User: The target is a DUF4440 domain-containing protein from Cytophagales, possibly just one domain of it.

Target sequence: MFKQVFLVKLLILGCTFMAQAQLAEDIREAAQMYAQANLNEDYELLLDFTYPSVIEHAGGRDAYKKTLIQLNEIQKSRGMKLNEFIIKEPMEHVKAGNEYHAIVPYKMISQVKGGKLSSENTLIAVIAEGKDKWYFIETTSLTEKNLVKVLPTWDHTLTLPLKKAPIYQEDK

Starting design: MEDIFKQLAELFLFALRGFVPGEVVTDDSIDELDRLYKKLQPKIKNEKVKEFVKWIYEDIKDLMKRWKDAFEKRKKKK

In silico complex, binder last:
Amino acid sequence: MFKQVFLVKLLILGCTFMAQAQLAEDIREAAQMYAQANLNEDYELLLDFTYPSVIEHAGGRDAYKKTLIQLNEIQKSRGMKLNEFIIKEPMEHVKAGNEYHAIVPYKMISQVKGGKLSSENTLIAVIAEGKDKWYFIETTSLTEKNLVKVLPTWDHTLTLPLKKAPIYQEDK
Amino acid sequence: MEDIFKQLAELFLFALRGFVPGEVVTDDSIDELDRLYKKLQPKIKNEKVKEFVKWIYEDIKDLMKRWKDAFEKRKKKK
Repeated sequence: MFKQVFLVKLLILGCTFMAQAQLAEDIREAAQMYAQANLNEDYELLLDFTYPSVIEHAGGRDAYKKTLIQLNEIQKSRGMKLNEFIIKEPMEHVKAGNEYHAIVPYKMISQVKGGKLSSENTLIAVIAEGKDKWYFIETTSLTEKNLVKVLPTWDHTLTLPLKKAPIYQEDK
Repeated sequence: MEDIFKQLAELFLFALRGFVPGEVVTDDSIDELDRLYKKLQPKIKNEKVKEFVKWIYEDIKDLMKRWKDAFEKRKKKK
């Protein structure tokens, strides 16, 4: 009796570990697609990966798309070009109600006049339990106070890293 | 109408995927953000979008203040 219960607990632990490894891999794959959407200025793909509540609060898909297009056009007119969007480790994640949330750190490197600009930022990855579609929330302009307004299920056991100022590196 | 999307984009630019290099968050930068928000806010008709833009503005402002403080500490050296 006790040997069988112990064996079942070991099997459950093993299955949980494999599920967590798959979850981390799925998050990484979705984050890489989000990175490519930014690098390629693929607004439709970027919007497909954007958490729907963010789109809703921004005034809808078409309005948000126009805003993103204008953002990129302004950056280009200032001589800025995104060269790298690097998804980083670790991707700490938790189950939050009927969702899974993950911290996804990333680094952007942009060419600017006279050098390069490097910034470290954080995405929140979100998936509803039983679904296969990951969404992202950019946190560059949201604190946890305002994050909960677009993501009311936010579980405070995750902590948003404090956003650091960008680092400028002058060319030789 | 097209001005509103450009102004929204300029607001997001302060959140800074593209802040101009070098340590440039000053009181003048924050005043520019305040002026932009003041011009943008009455143009937004949708109340939910108005609230969202307010949240973004407040969070960007807090972020810029932190970066300004960090930059001033670095300039003091020691």

How does this 78-residue minibinder sit?

Reply: It binds through helices 1 and 3. Helix 1 follows the target helix running through Ala63, Thr67 and Leu71. Helix 3 reaches from the target's His57 and Val150, across its Ser141 loop, to its Lys163 to Pro166 loop. All structures and outcomes here are computed predictions of the interface, not measurements.

User: Each candidate edits the running best, initially this design. What does F52V do? The binder's Phe52 packs against target His57, Ala58 and Val150.

Reply: Predicted binding is greatly reduced, and no reliable pose emerges. Valine is probably too short to bridge those residues as the ring does.

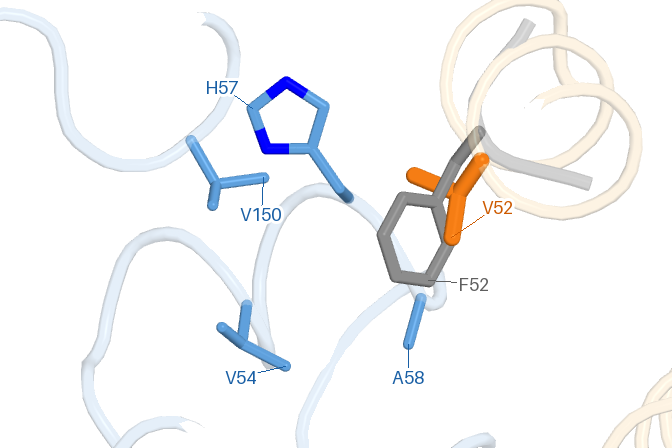
F52V by target His57, Ala58 and Val150, with the old side chain gray, the new one orange and target residues blue. Throughout, dashed lines are the polar contacts of just the one model drawn; the text counts only contacts that most of the models share.

User: And W55H? Trp55 lies against target His57, Asn146 and Lys149, with a backbone hydrogen bond to Asn146.

Reply: A large predicted loss, leaving the placement uncertain. Histidine is aromatic but likely lacks the broad surface this patch needs.

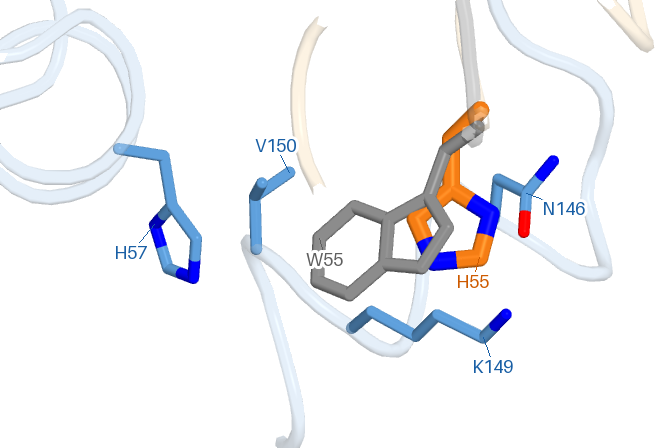
W55H by target His57, Asn146 and Lys149.

User: What about E58K? Glu58 only grazes target Lys145.

Reply: It is a much poorer predicted binder, with no dependable pose. So light a contact explains little, though the new positive charge may repel that lysine.

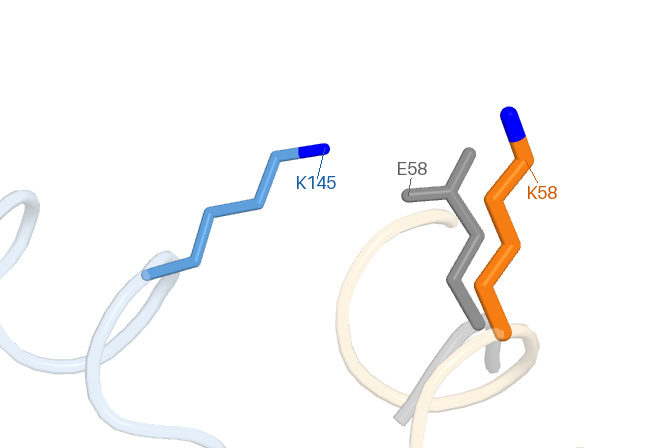
E58K by target Lys145.

User: L8T/W55I? Leu8 brushes target Thr67, and Trp55 covers target His57, Asn146 and Lys149.

Reply: Predicted binding is sharply reduced, and the docking is uncertain. Losing tryptophan again could suffice, but Thr8 may contribute.

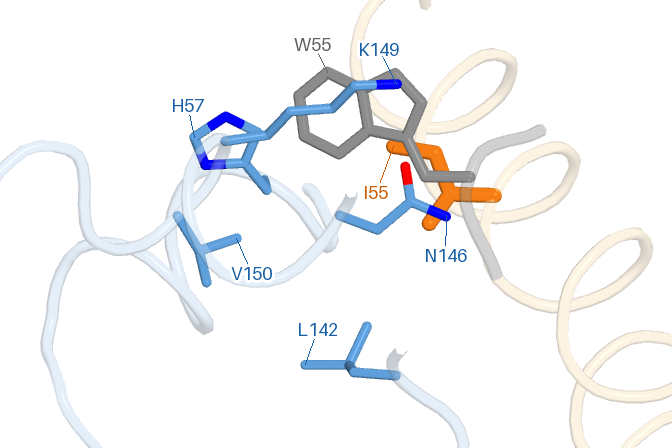
W55I by target His57, Asn146 and Lys149.

User: How about K6L/L63F? Lys6 skims target Gln70 and Ile74, while Leu63 rests on target Lys163.

Reply: The predicted loss is large, without a trustworthy pose. A rigid ring may crowd the target's loops, though the edits cannot be separated.

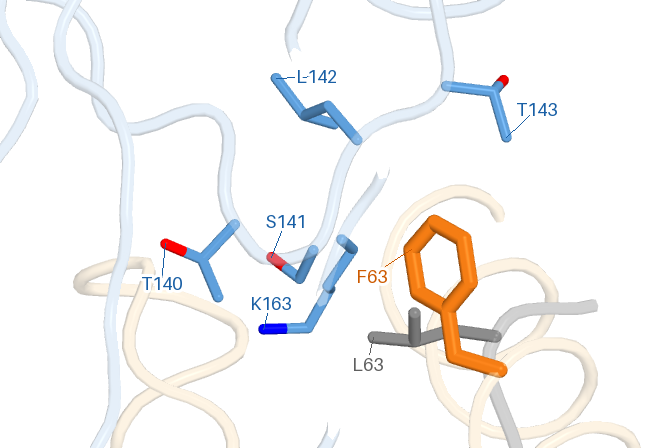
L63F by target Ser141 and Lys163.

User: And A9N? Ala9 sits against target Gln70 and Leu71.

Reply: This is a far poorer predicted binder, with no convincing placement. The helices probably approach too closely here for a larger, polar side chain.

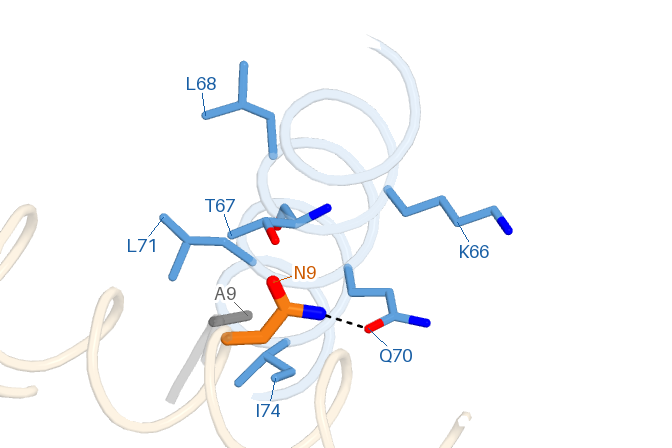
A9N by target Gln70 and Leu71.

User: F5D? Phe5 leans on target Ala63 and Lys66.

Reply: Predicted binding is reduced, and the pose is uncertain. Aspartate may be too short to preserve that packing.

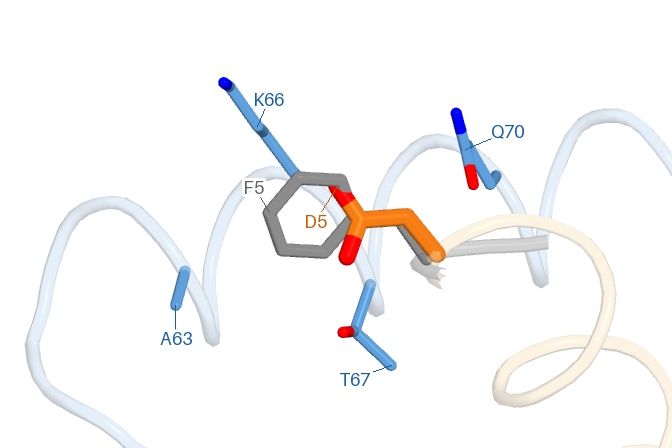
F5D by target Ala63 and Lys66.

User: What about R17F? Arg17 hydrogen-bonds to target Asn38 and touches target Met108.

Reply: Predicted binding is improved, making this the running best. Phe17 packs on target Met80 and Leu117, and the binder's Phe12 gains target Tyr64 and Leu71. Covering that greasy patch apparently outweighs the hydrogen bond.

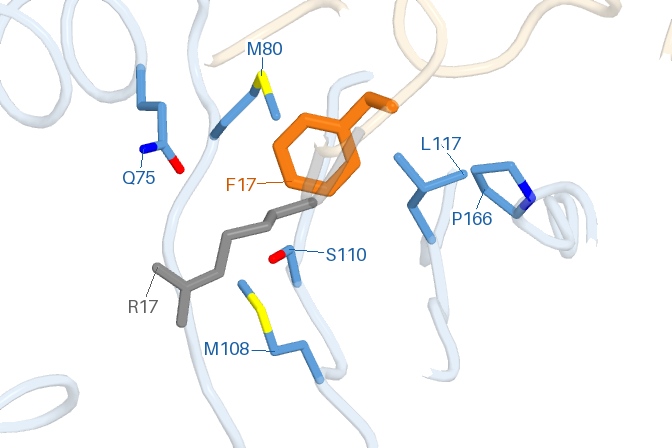
R17F by target Met80, Met108 and Leu117.

User: I56V? Ile56 packs against target Ser141.

Reply: That brings a predicted loss. Valine hardly reaches Ser141, and the binder's Phe12 loses its new contacts, suggesting that the missing carbon helps seat both helices.

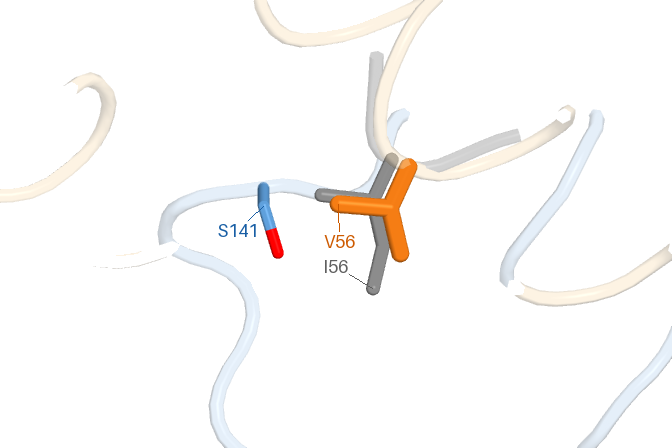
I56V by target Ser141.

User: And R66Q? Arg66 lies on target Leu162.

Reply: Predicted binding is essentially unchanged, so Arg66 stays. Glutamine makes no lasting contact and the binder's Trp67 lets go of target Lys163, so these contacts may be dispensable.

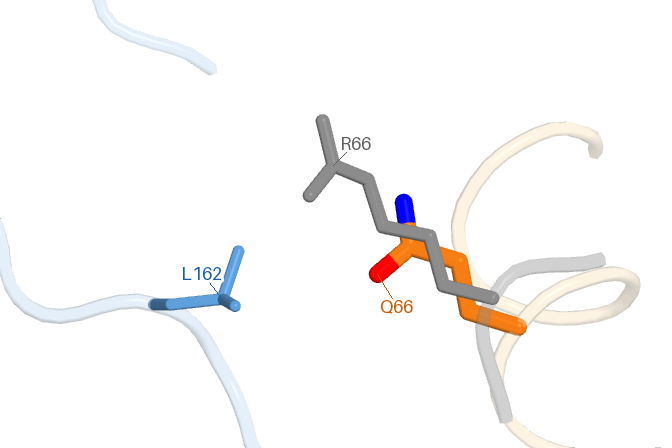
R66Q by target Leu162.

User: How about F12L/L63M/D69K? Phe12 meets target Tyr64, Thr67 and Leu71, Leu63 meets target Lys163, and Asp69 has no stable contact.

Reply: This is a better predicted binder, and all three edits carry forward. Met63 spans target Ser141 and Lys163, and the binder's Phe17 adds target Gln75. Leu12 touches only lightly, and Lys69 stays free. Flexible methionine may fit well between the loops, but no edit can be credited alone.

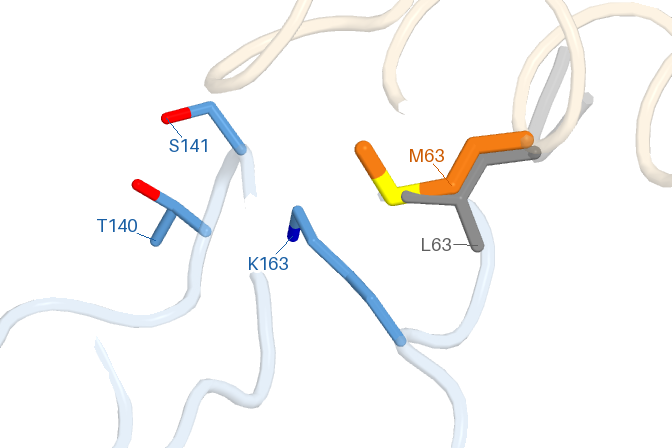
L63M by target Ser141 and Lys163.

User: K48D/D59H/I60T? Lys48 salt-bridges target Glu56 and touches His57. Asp59 hydrogen-bonds to target Thr143 and Asn146, and Ile60 packs on target Ser141.

Reply: Predicted binding is greatly reduced. The pose shifts, the salt bridge disappears and Thr60 scarcely meets Ser141. His59 bonds to the backbone of target Leu142 instead, probably a poor substitute for aspartate's network, though any of the edits could matter.

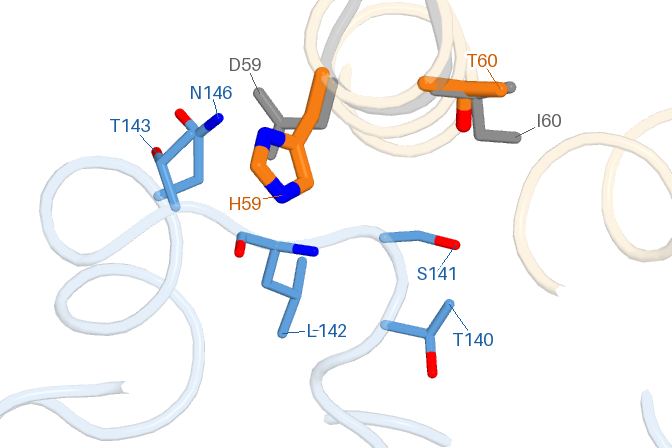
D59H/I60T by target Ser141, Leu142, Thr143 and Asn146.

User: What about A9S/L13D? Ala9 contacts target Gln70 and Leu71, and Leu13 contacts target Leu71 and Gln75.

Reply: The result is a poorer predicted binder. Ser9 hydrogen-bonds to the target's backbone at Thr67 and Leu71, and Asp13 salt-bridges target Arg78, but the binder's Ala15, Leu16 and Lys48 lose packing. The new bonds may not repay the cost of stripping water from polar groups.

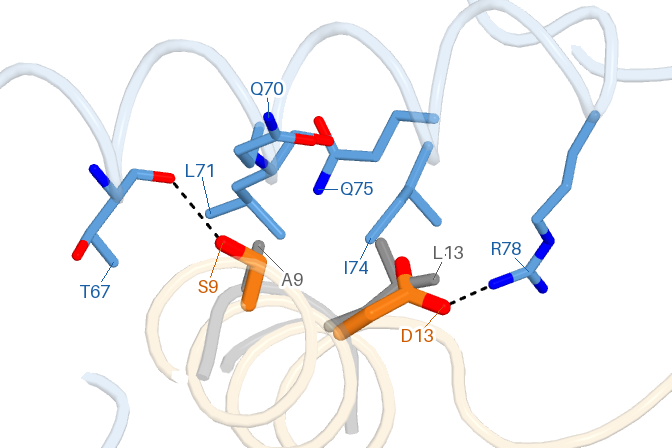
A9S/L13D by target Thr67, Leu71 and Arg78.

User: And A15Y? Ala15 sits on target Ser141.

Reply: Predicted binding is reduced. Tyrosine packs on target Thr140 and Ser141 and hydrogen-bonds to the Thr139 backbone, yet the binder's Met63 loses Ser141. The ring may crowd a shared spot.

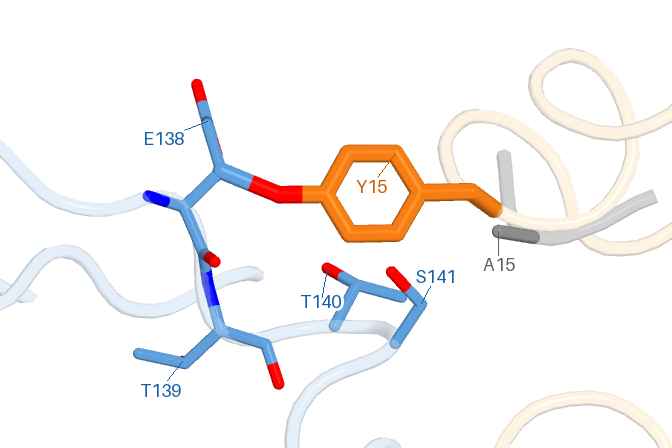
A15Y by target Thr139, Thr140 and Ser141.

User: L8E/F17K? Leu8 packs on target Thr67, and Phe17 on target Gln75, Met80 and Leu117.

Reply: There is a large predicted loss. Glu8 finds no steady partner, Lys17 swaps its patch for a hydrogen bond to target Asn38, and helix 3 sheds contacts too. Both positions plausibly prefer nonpolar side chains.

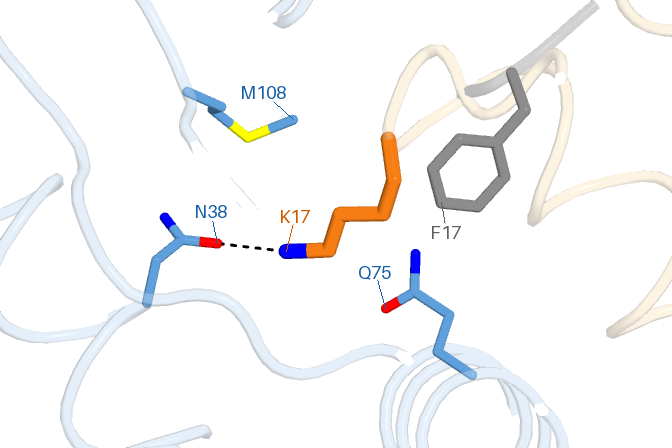
F17K by target Asn38, Gln75 and Met108.

User: How about F5E/L8F? Phe5 rests on target Ala63 and Lys66, and Leu8 on target Thr67.

Reply: The pair gives a predicted gain and joins the running best. Glu5 keeps both contacts and adds Thr67, which Phe8 also covers. Glutamate's extra length may preserve packing that aspartate could not, or Phe8 may compensate for the lost ring.

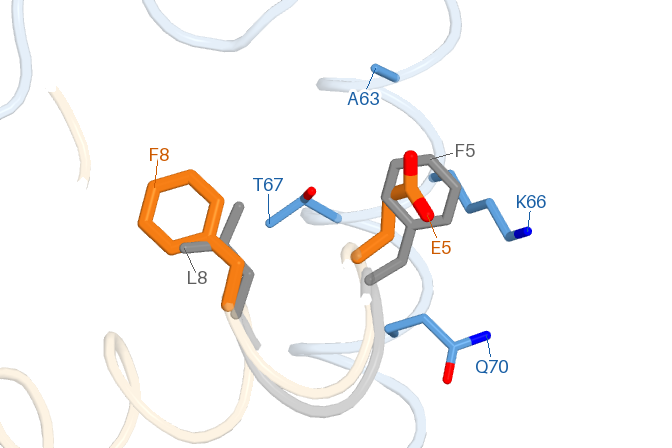
F5E/L8F by target Ala63, Lys66 and Thr67.

User: F17S/W67I? Phe17 covers target Gln75, Met80 and Leu117. Trp67 lines the target's Lys163 to Pro166 loop and hydrogen-bonds to its backbone.

Reply: It is a much poorer predicted binder. Neither replacement holds a contact. The binder's Leu16 and Phe19 pick up target Met80 and Pro166 respectively, apparently too little to replace both rings.

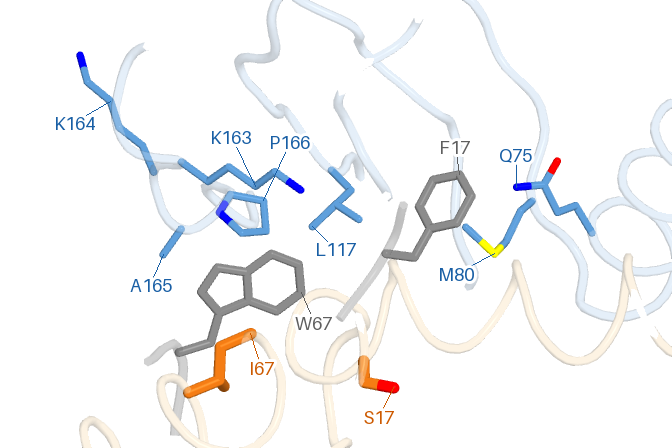
F17S/W67I by target Met80, Leu117, Lys163 and Pro166.

User: And L12T/F52Q/D59G? Leu12 brushes target Thr67, Leu71 and Ser141. Phe52 packs on target His57, Ala58 and Val150, and Asp59 bonds to target Thr143 and Asn146.

Reply: Predicted binding is severely reduced, with no credible pose. Losing Phe52 might be enough, as with valine, while glycine removes side-chain hydrogen bonds and may loosen the helix.

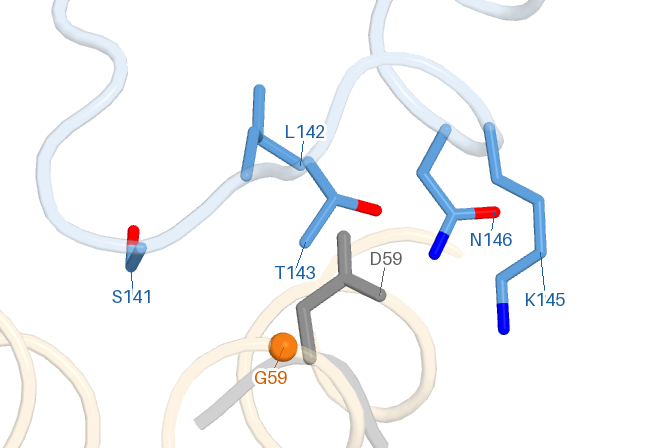
D59G by target Thr143 and Asn146.

User: Which design is best overall?

Reply: The one carrying F5E/L8F/F12L/R17F/L63M/D69K. It is a far better predicted binder than the start, with a confidently modelled interface.

Final design: MEDIEKQFAELLLFALFGFVPGEVVTDDSIDELDRLYKKLQPKIKNEKVKEFVKWIYEDIKDMMKRWKKAFEKRKKKK

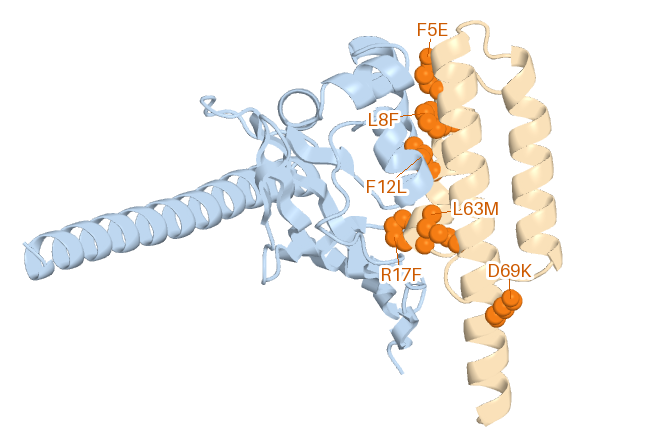
The final complex, with the target pale blue, the binder pale orange and changed side chains as orange spheres.

User: What does this target want from a binder?

Reply: On helix 3, the predictions favor large aromatics, Phe52 and Trp55, around target His57, with Ile56 against target Ser141. On helix 1, they favor Phe17 on target Met80 and Leu117, and small residues at 9 and 15.

Combined edits give less certain support to the binder's Glu5 with Phe8, nonpolar Leu13, flexible Met63 and Trp67 along the target's Lys163 loop. The same goes for Lys48 opposite target Glu56, and Asp59 bonding to target Thr143 and Asn146.

The predictions argue against shrinking the binder's 52, 55 or 56, crowding 9 or 15, placing lysine at 58, or trading nonpolar packing for new polar bonds.